Side chains at a nanobody interface with ribonuclease P protein

The starting design is a 117-residue nanobody that meets its target, the ribonuclease P protein component from Adlercreutzia, with all three CDR loops and part of its framework. All structures and binding outcomes here are computed predictions, untested by experiment.

Target sequence: METIKSNAEISKIFKEGKKSSNKYITVIIFPKNLEELSLNADFEHGLNGRVAFIAGRKNGNACWRNRAKRRLRELTKQFNGPWSGYDVLLVAKHSLTEANYSKVSSTIKNTLQELGLVEPGAE

Starting binder: QVQLVESGGGLVQPGGSLRLSCAASRSISRSFILGWYRQAPGKERESVASHIHDDMTEYADSVKGRFTISRDNAKNTVYLQMNSLKPEDTAVYYCTTFSTVKSEFSWGQGTQVTVSS

In silico complex, binder last:
């Protein structure tokens, strides 16, 4: 799973990205640089998605933060992330780790659909 | 696969305007990144404008402030409004879609834009 590594890139996505929230997470998407798009297949790798999992200290201790990031990784895998064409921040809220995975999953699916990361009717 | 048909190209004088249209064969969902590319004779194809969501657009530096990309989901149509046209804008313009779910591009056939006296 490819991750966003630069703090500068993460800050830009927080400032400029399109956000959608539910009670478990905030999802922030930012399009990859499309000027690198070309006719050859090698530029399709430049459209491979990246993710960052954010679990802030204000929402819980180190144990909670590790559980939250693990659940975000599981959800990302379930919904076929990272998502081509986007850098995506997944920002955990405290409730992410407290609810049943099935309930969290179905709620997050709706948020991802709203952002165009999941097609309607997909698992 | 999305089929795309461009229209609205033509001959225009410097300083003039044109509106390109791109009709899509199916509904254009939020899972598509929409774009306009152009290719001038003897040059490589370049990105002109991209439309990702209702409020996320990007433009090549050479066209910023002059070109506007938009979409009409009810008509399954993508537009490129081109103002203050220059001879350097002469090219074949291609409409594109990228499916983020399928990781696939679709391209139109292109429409010629010629800016000349």
């Amino acid at each position: 799973m490819e991750t966003i590594k630069s703090n500068a890139e993460i800050s830009k996505i927080f400032k400029e990205g399109k956000k959608s929230s539910n009670k478990y997470i905030t999802v922030i998407i930012f399009p990859k640089n499309l000027e690198e798009l070309s006719l050859n297949a090698d530029f399709e790798h430049g459209l491979n998605g990246r993710v960052a999992f954010i679990a802030g200290r204000k929402n819980g201790n180190a144990c909670w933060r590790n559980r939250a990031k693990r659940r975000l990784r599981e959800l990302t895998k379930q919904f076929n992330g990272p998502w081509s064409g986007y850098d995506v921040l997944l920002v955990a809220k405290h409730s992410l780790t407290e609810a049943n995975y099935s309930k969290v999953s179905s709620t997050i699916k709706n948020t991802l659909q709203e952002l165009g990361l999941v097609e309607p009717g997909a698992e | 696969q999305v089929q795309l048909v461009e229209s609205g190209g033509g001959l225009v004088q410097p300083g003039g305007s044109l509106r390109l249209s791109c009709a899509a064969s199916r509904s254009i969902s939020r899972s598509f990144i929409l774009g306009w590319y152009r290719q001038a004779p003897g040059k490589e194809r370049e990105s002109v404008a991209s439309h990702i969501h209702d409020d996320m657009t990007e433009y090549a530096d050479s066209v910023k402030g002059r070109f506007t990309i938009s979409r009409d989901n009810a008509k399954n149509t993508v537009y490129l409004q081109m103002n203050s046209l220059k001879p350097e804008d002469t090219a074949v313009y291609y409409c594109t879609t990228f499916s983020t779910v399928k990781s696939e591009f679709s391209w139109g056939q292109g429409t010629q834009v010629t800016v000349s006296s």

Numbering is sequential along each chain, with no antibody scheme. The binder's CDR1 lies against target G85, Y86, G116 and E119, while CDR2 covers target K18, I29 and P31. CDR3 stretches from target E119 past S84 to E44, and the framework rests on target L39. This design is our first baseline.

Should we prioritize T100V, in CDR3, when choosing binders to make?

Prediction: Yes, modelled binding rises, and this mutant becomes the baseline. Valine keeps threonine's contact with target Y86 but gives up a hydrogen bond to the target G116 backbone. The pose shifts, adding framework contacts with target L34, L37 and D42. A nonpolar side chain may suit this spot beside an aromatic ring.

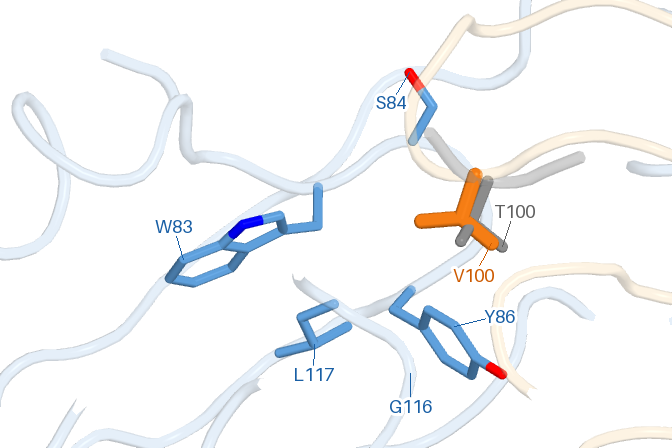
T100V near target W83, Y86 and G116, with the old side chain gray, the new one orange and target residues blue. These views use one predicted model apiece and draw its polar contacts as dashes; only those that persist from model to model count as bonds in the text.

What does H53Y, in CDR2, do to binding strength?

Prediction: It falls sharply. Histidine fits against target K18, I29 and L115, whereas the mutant has no reliable pose. The larger ring may not fit there.

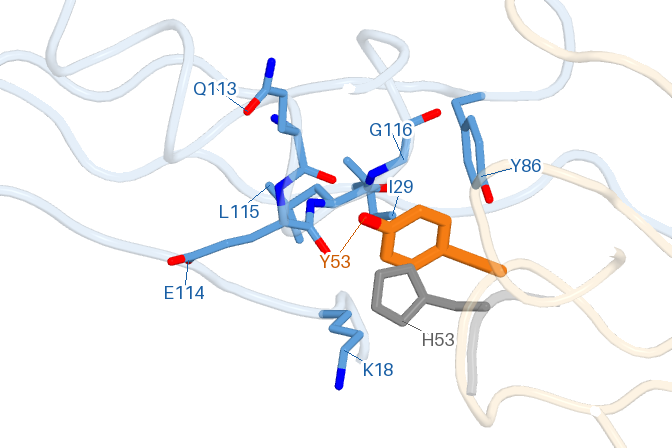
H53Y laid onto the baseline pose, near target K18, I29 and L115.

True or false: S31W, in CDR1, makes a weaker binder?

Prediction: True, it is expected to be far weaker. Serine touches target G116 and hydrogen-bonds to E119. With tryptophan the placement is uncertain, perhaps because a bulky ring cannot stand in for that small hydroxyl.

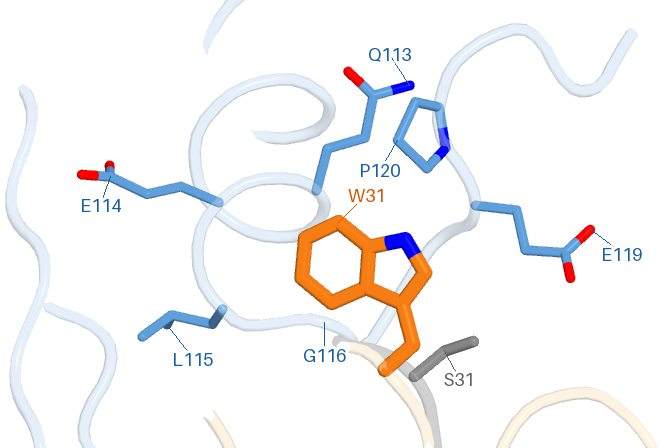
S31W near target G116 and E119.

Should we prioritize H53Y together with K102R in CDR3?

Prediction: No, computed binding drops steeply. Binder K102 has no consistent target contact to lose, and the mutant cannot be placed with confidence. H53Y alone does similar damage, so we learn little about K102R.

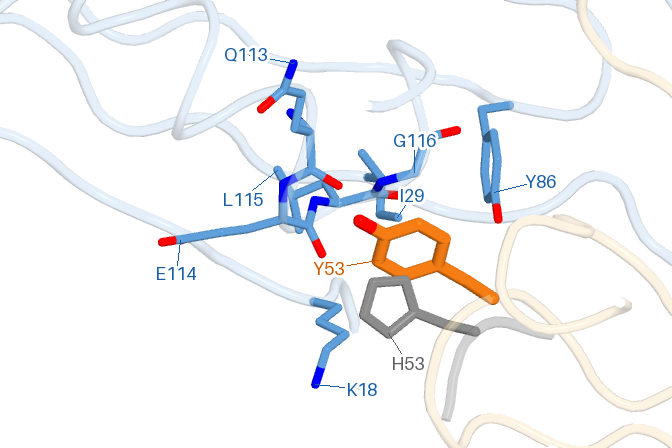
H53Y from this pair, laid onto the baseline pose near target K18, I29 and L115.

How does pairing H53Y with S103R, in CDR3, affect binding?

Prediction: It weakens greatly. Baseline S103 hydrogen-bonds to target S84, but no trustworthy pose shows what arginine does instead. H53Y may mask its effect.

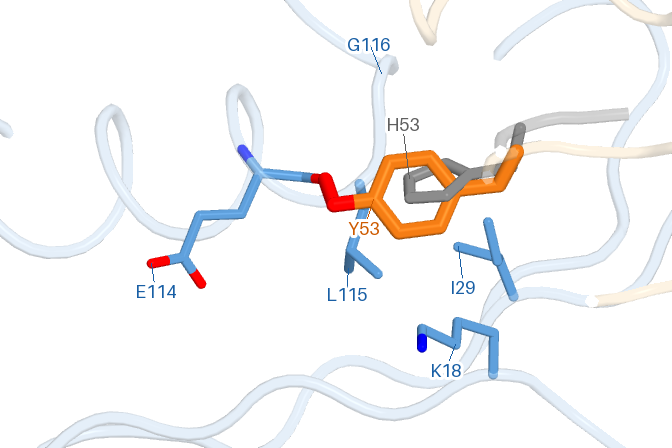
H53Y near target K18, I29 and L115.

True or false: I33D, in CDR1, weakens binding?

Prediction: True, by a wide margin. Isoleucine rests on target G85 and Y86, and the mutant finds no convincing pose. Burying a charge at this nonpolar contact is probably costly.

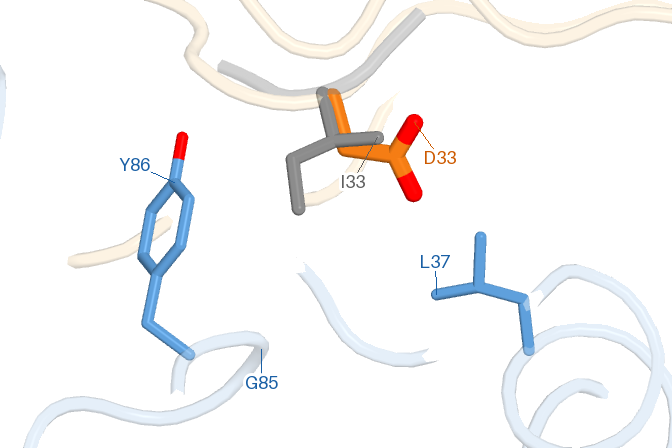
I33D laid onto the baseline pose, near target L37, G85 and Y86.

Does V100I deserve priority?

Prediction: No, expected binding falls. Valine sits against target Y86, and adding one carbon leaves the pose uncertain. Together with the threonine result, this suggests a site for something both nonpolar and small.

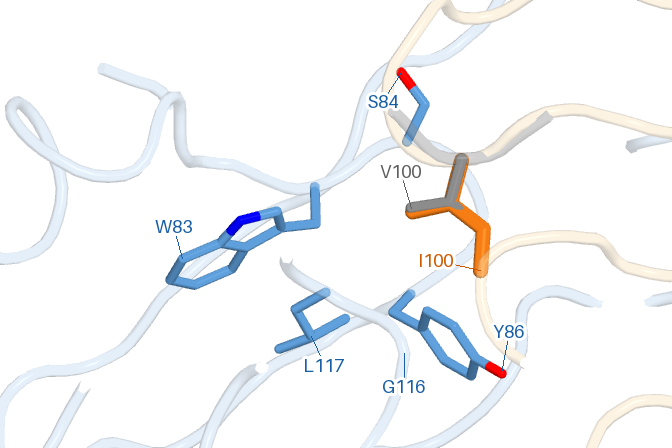
V100I near target W83, Y86 and L117.

What is the impact of E58R, in CDR2, combined with S103R?

Prediction: Modelled binding strengthens, and both changes join the baseline. Binder position 58 moves from target L34 to P31. Binder R103 keeps the hydrogen bond to target S84 and adds others to the backbone of N80 and P82, as a long side chain with several donors can. Framework contacts also rearrange, and neither change can take the credit alone.

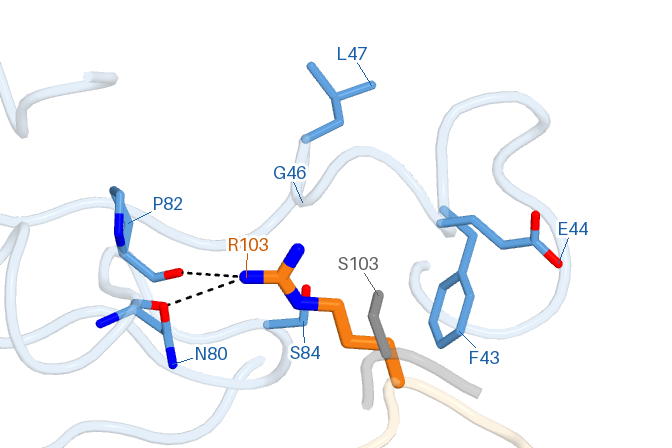
S103R near target N80, P82 and S84.

True or false: M56Q with R58V, both in CDR2, makes a weaker binder?

Prediction: True, much weaker. Methionine touches target K18 and P31, and arginine also meets P31. The mutant has no dependable pose. Added polarity at 56 or lost reach at 58 could be responsible.

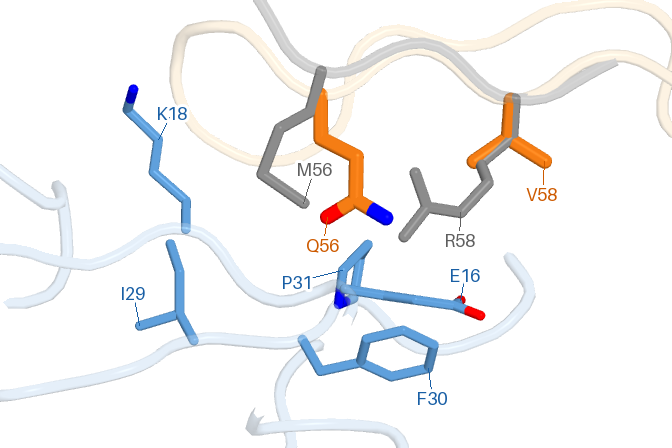
M56Q and R58V laid onto the baseline pose, near target K18, I29 and P31.

Should I52F, in CDR2, go on our list to make?

Prediction: Yes, computed binding rises, and we carry it forward. Phenylalanine touches target P31 and Y86, as isoleucine does, but its flat face may fit those rings better. Next door, binder H53 trades contact with target K18 for I29 and gains a backbone hydrogen bond to Y86.

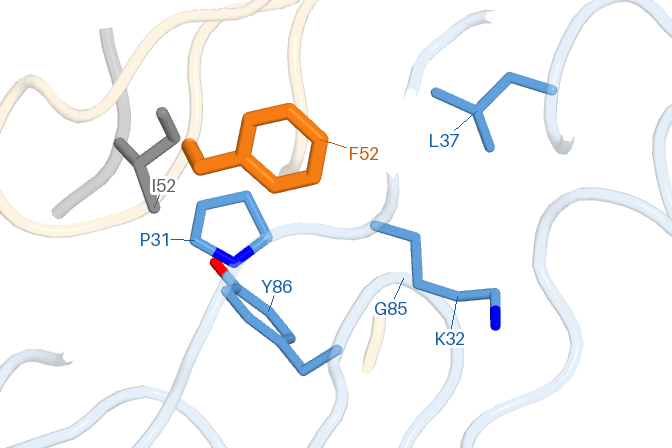
I52F near target P31, L37 and Y86.

How does binding respond to S50V in CDR2 plus F105L in CDR3?

Prediction: It strengthens, and this mutant is the new baseline. Serine only grazes target L34 and L37, while valine packs against both. Leucine replaces phenylalanine's glancing contact with target F43 by settling on L39 and E44. Closer nonpolar packing is a likely reason, though we cannot separate the two changes.

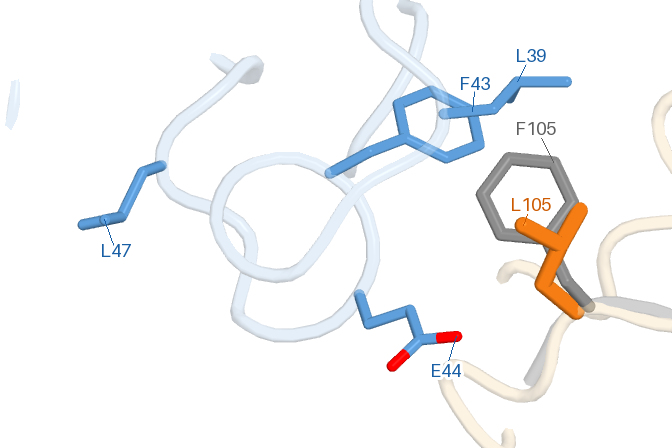
F105L near target L39, F43 and E44.

True or false: M56V weakens binding?

Prediction: True, and severely. Methionine spans target K18, I29 and P31, but valine reaches only P31. Being nonpolar seems insufficient without the length.

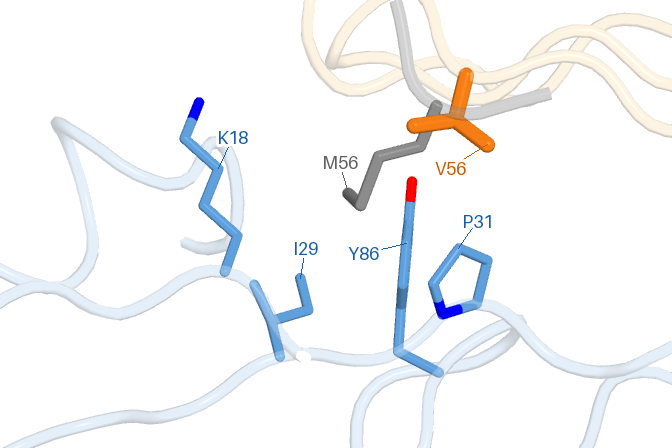
M56V near target K18, I29 and P31.

Is F52M worth prioritizing?

Prediction: No, modelled binding falls a long way. Methionine retains target P31 and Y86 but loses L37 and G85. A broad, rigid ring apparently fills this site better than either methionine or isoleucine.

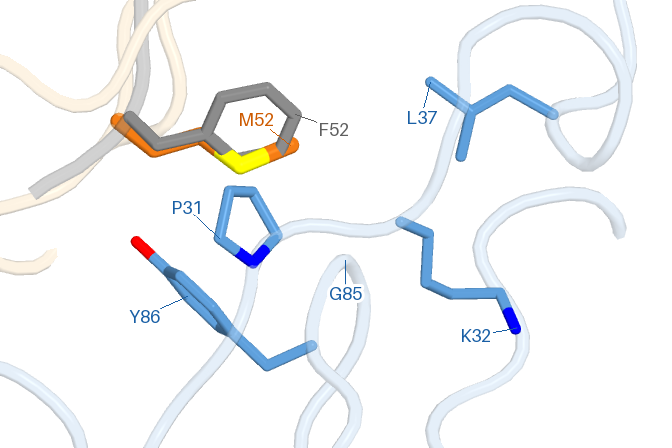
F52M near target P31, L37, G85 and Y86.

What does K102R do on its own?

Prediction: Binding strength decreases. Lysine has no lasting partner, and arginine merely brushes target E119. Binder L105 loses target E44 while other contacts appear, so the contacts offer no clear explanation.

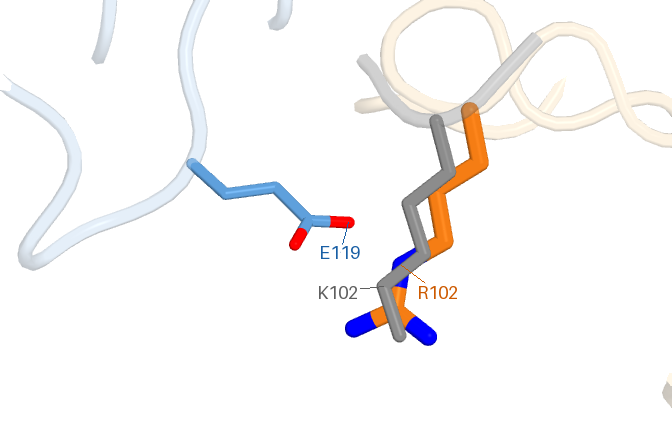
K102R near target E119.

True or false: R103K makes a weaker binder?

Prediction: True, far weaker despite the same charge. Lysine keeps the hydrogen bonds to the target backbone at N80 and P82, but loses the one to H45 and the packing on E44 and H45. Arginine's wide, flat tip seems to bridge the two stretches as neither lysine nor serine does.

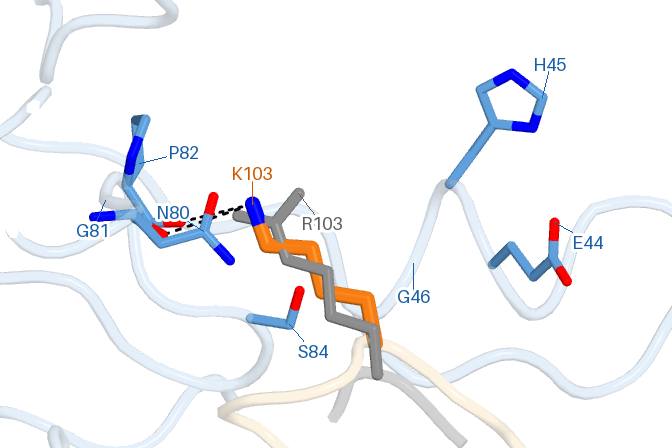
R103K near target E44, H45, N80 and P82.

Should we prioritize S29T in CDR1 with F98Y in CDR3?

Prediction: No, expected binding drops sharply. Threonine preserves serine's hydrogen bond to target E119. Tyrosine gains a hydrogen bond to target S84 and touches L47, but leaves F43 and E44. That rearrangement makes F98Y the likelier cause, although no mutant isolates it.

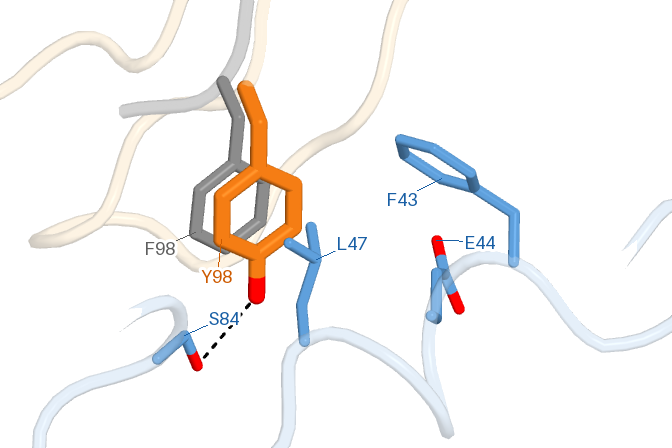
F98Y near target F43, E44, L47 and S84.

The best design overall carries S50V, I52F, E58R, T100V, S103R and F105L. It has a confidently modelled interface and is predicted to bind far better than the start.

Final binder: QVQLVESGGGLVQPGGSLRLSCAASRSISRSFILGWYRQAPGKERESVAVHFHDDMTRYADSVKGRFTISRDNAKNTVYLQMNSLKPEDTAVYYCTTFSVVKRELSWGQGTQVTVSS

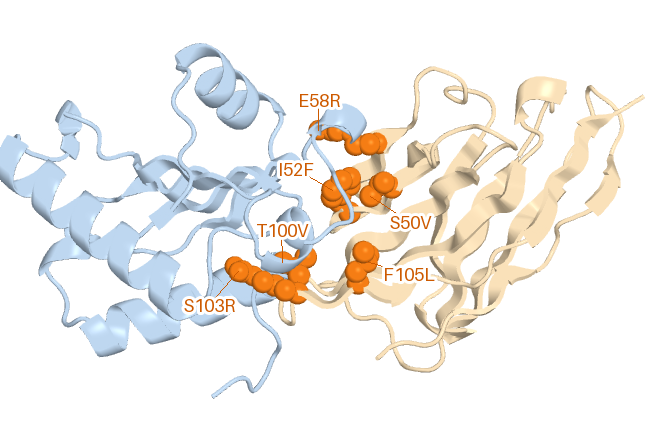
The final complex, with the target pale blue, the binder pale orange and side chains that differ from the start as orange spheres.

So what does this target want? The predictions favor an aromatic ring at binder position 52, against target P31 and Y86, and a long nonpolar side chain at binder 56, across target K18, I29 and P31. In CDR3 they favor a compact valine at 100 and an arginine at 103 that hydrogen-bonds to the target backbone. Binder S31, I33 and H53 are worth keeping, as probably is F98, while V50, R58 and L105 have support only from paired changes.

The predictions argue against extra bulk at binder positions 31, 53 and 100, a negative charge at 33 and a shorter side chain at 56. They also discourage treating lysine and arginine as interchangeable at 102 or 103.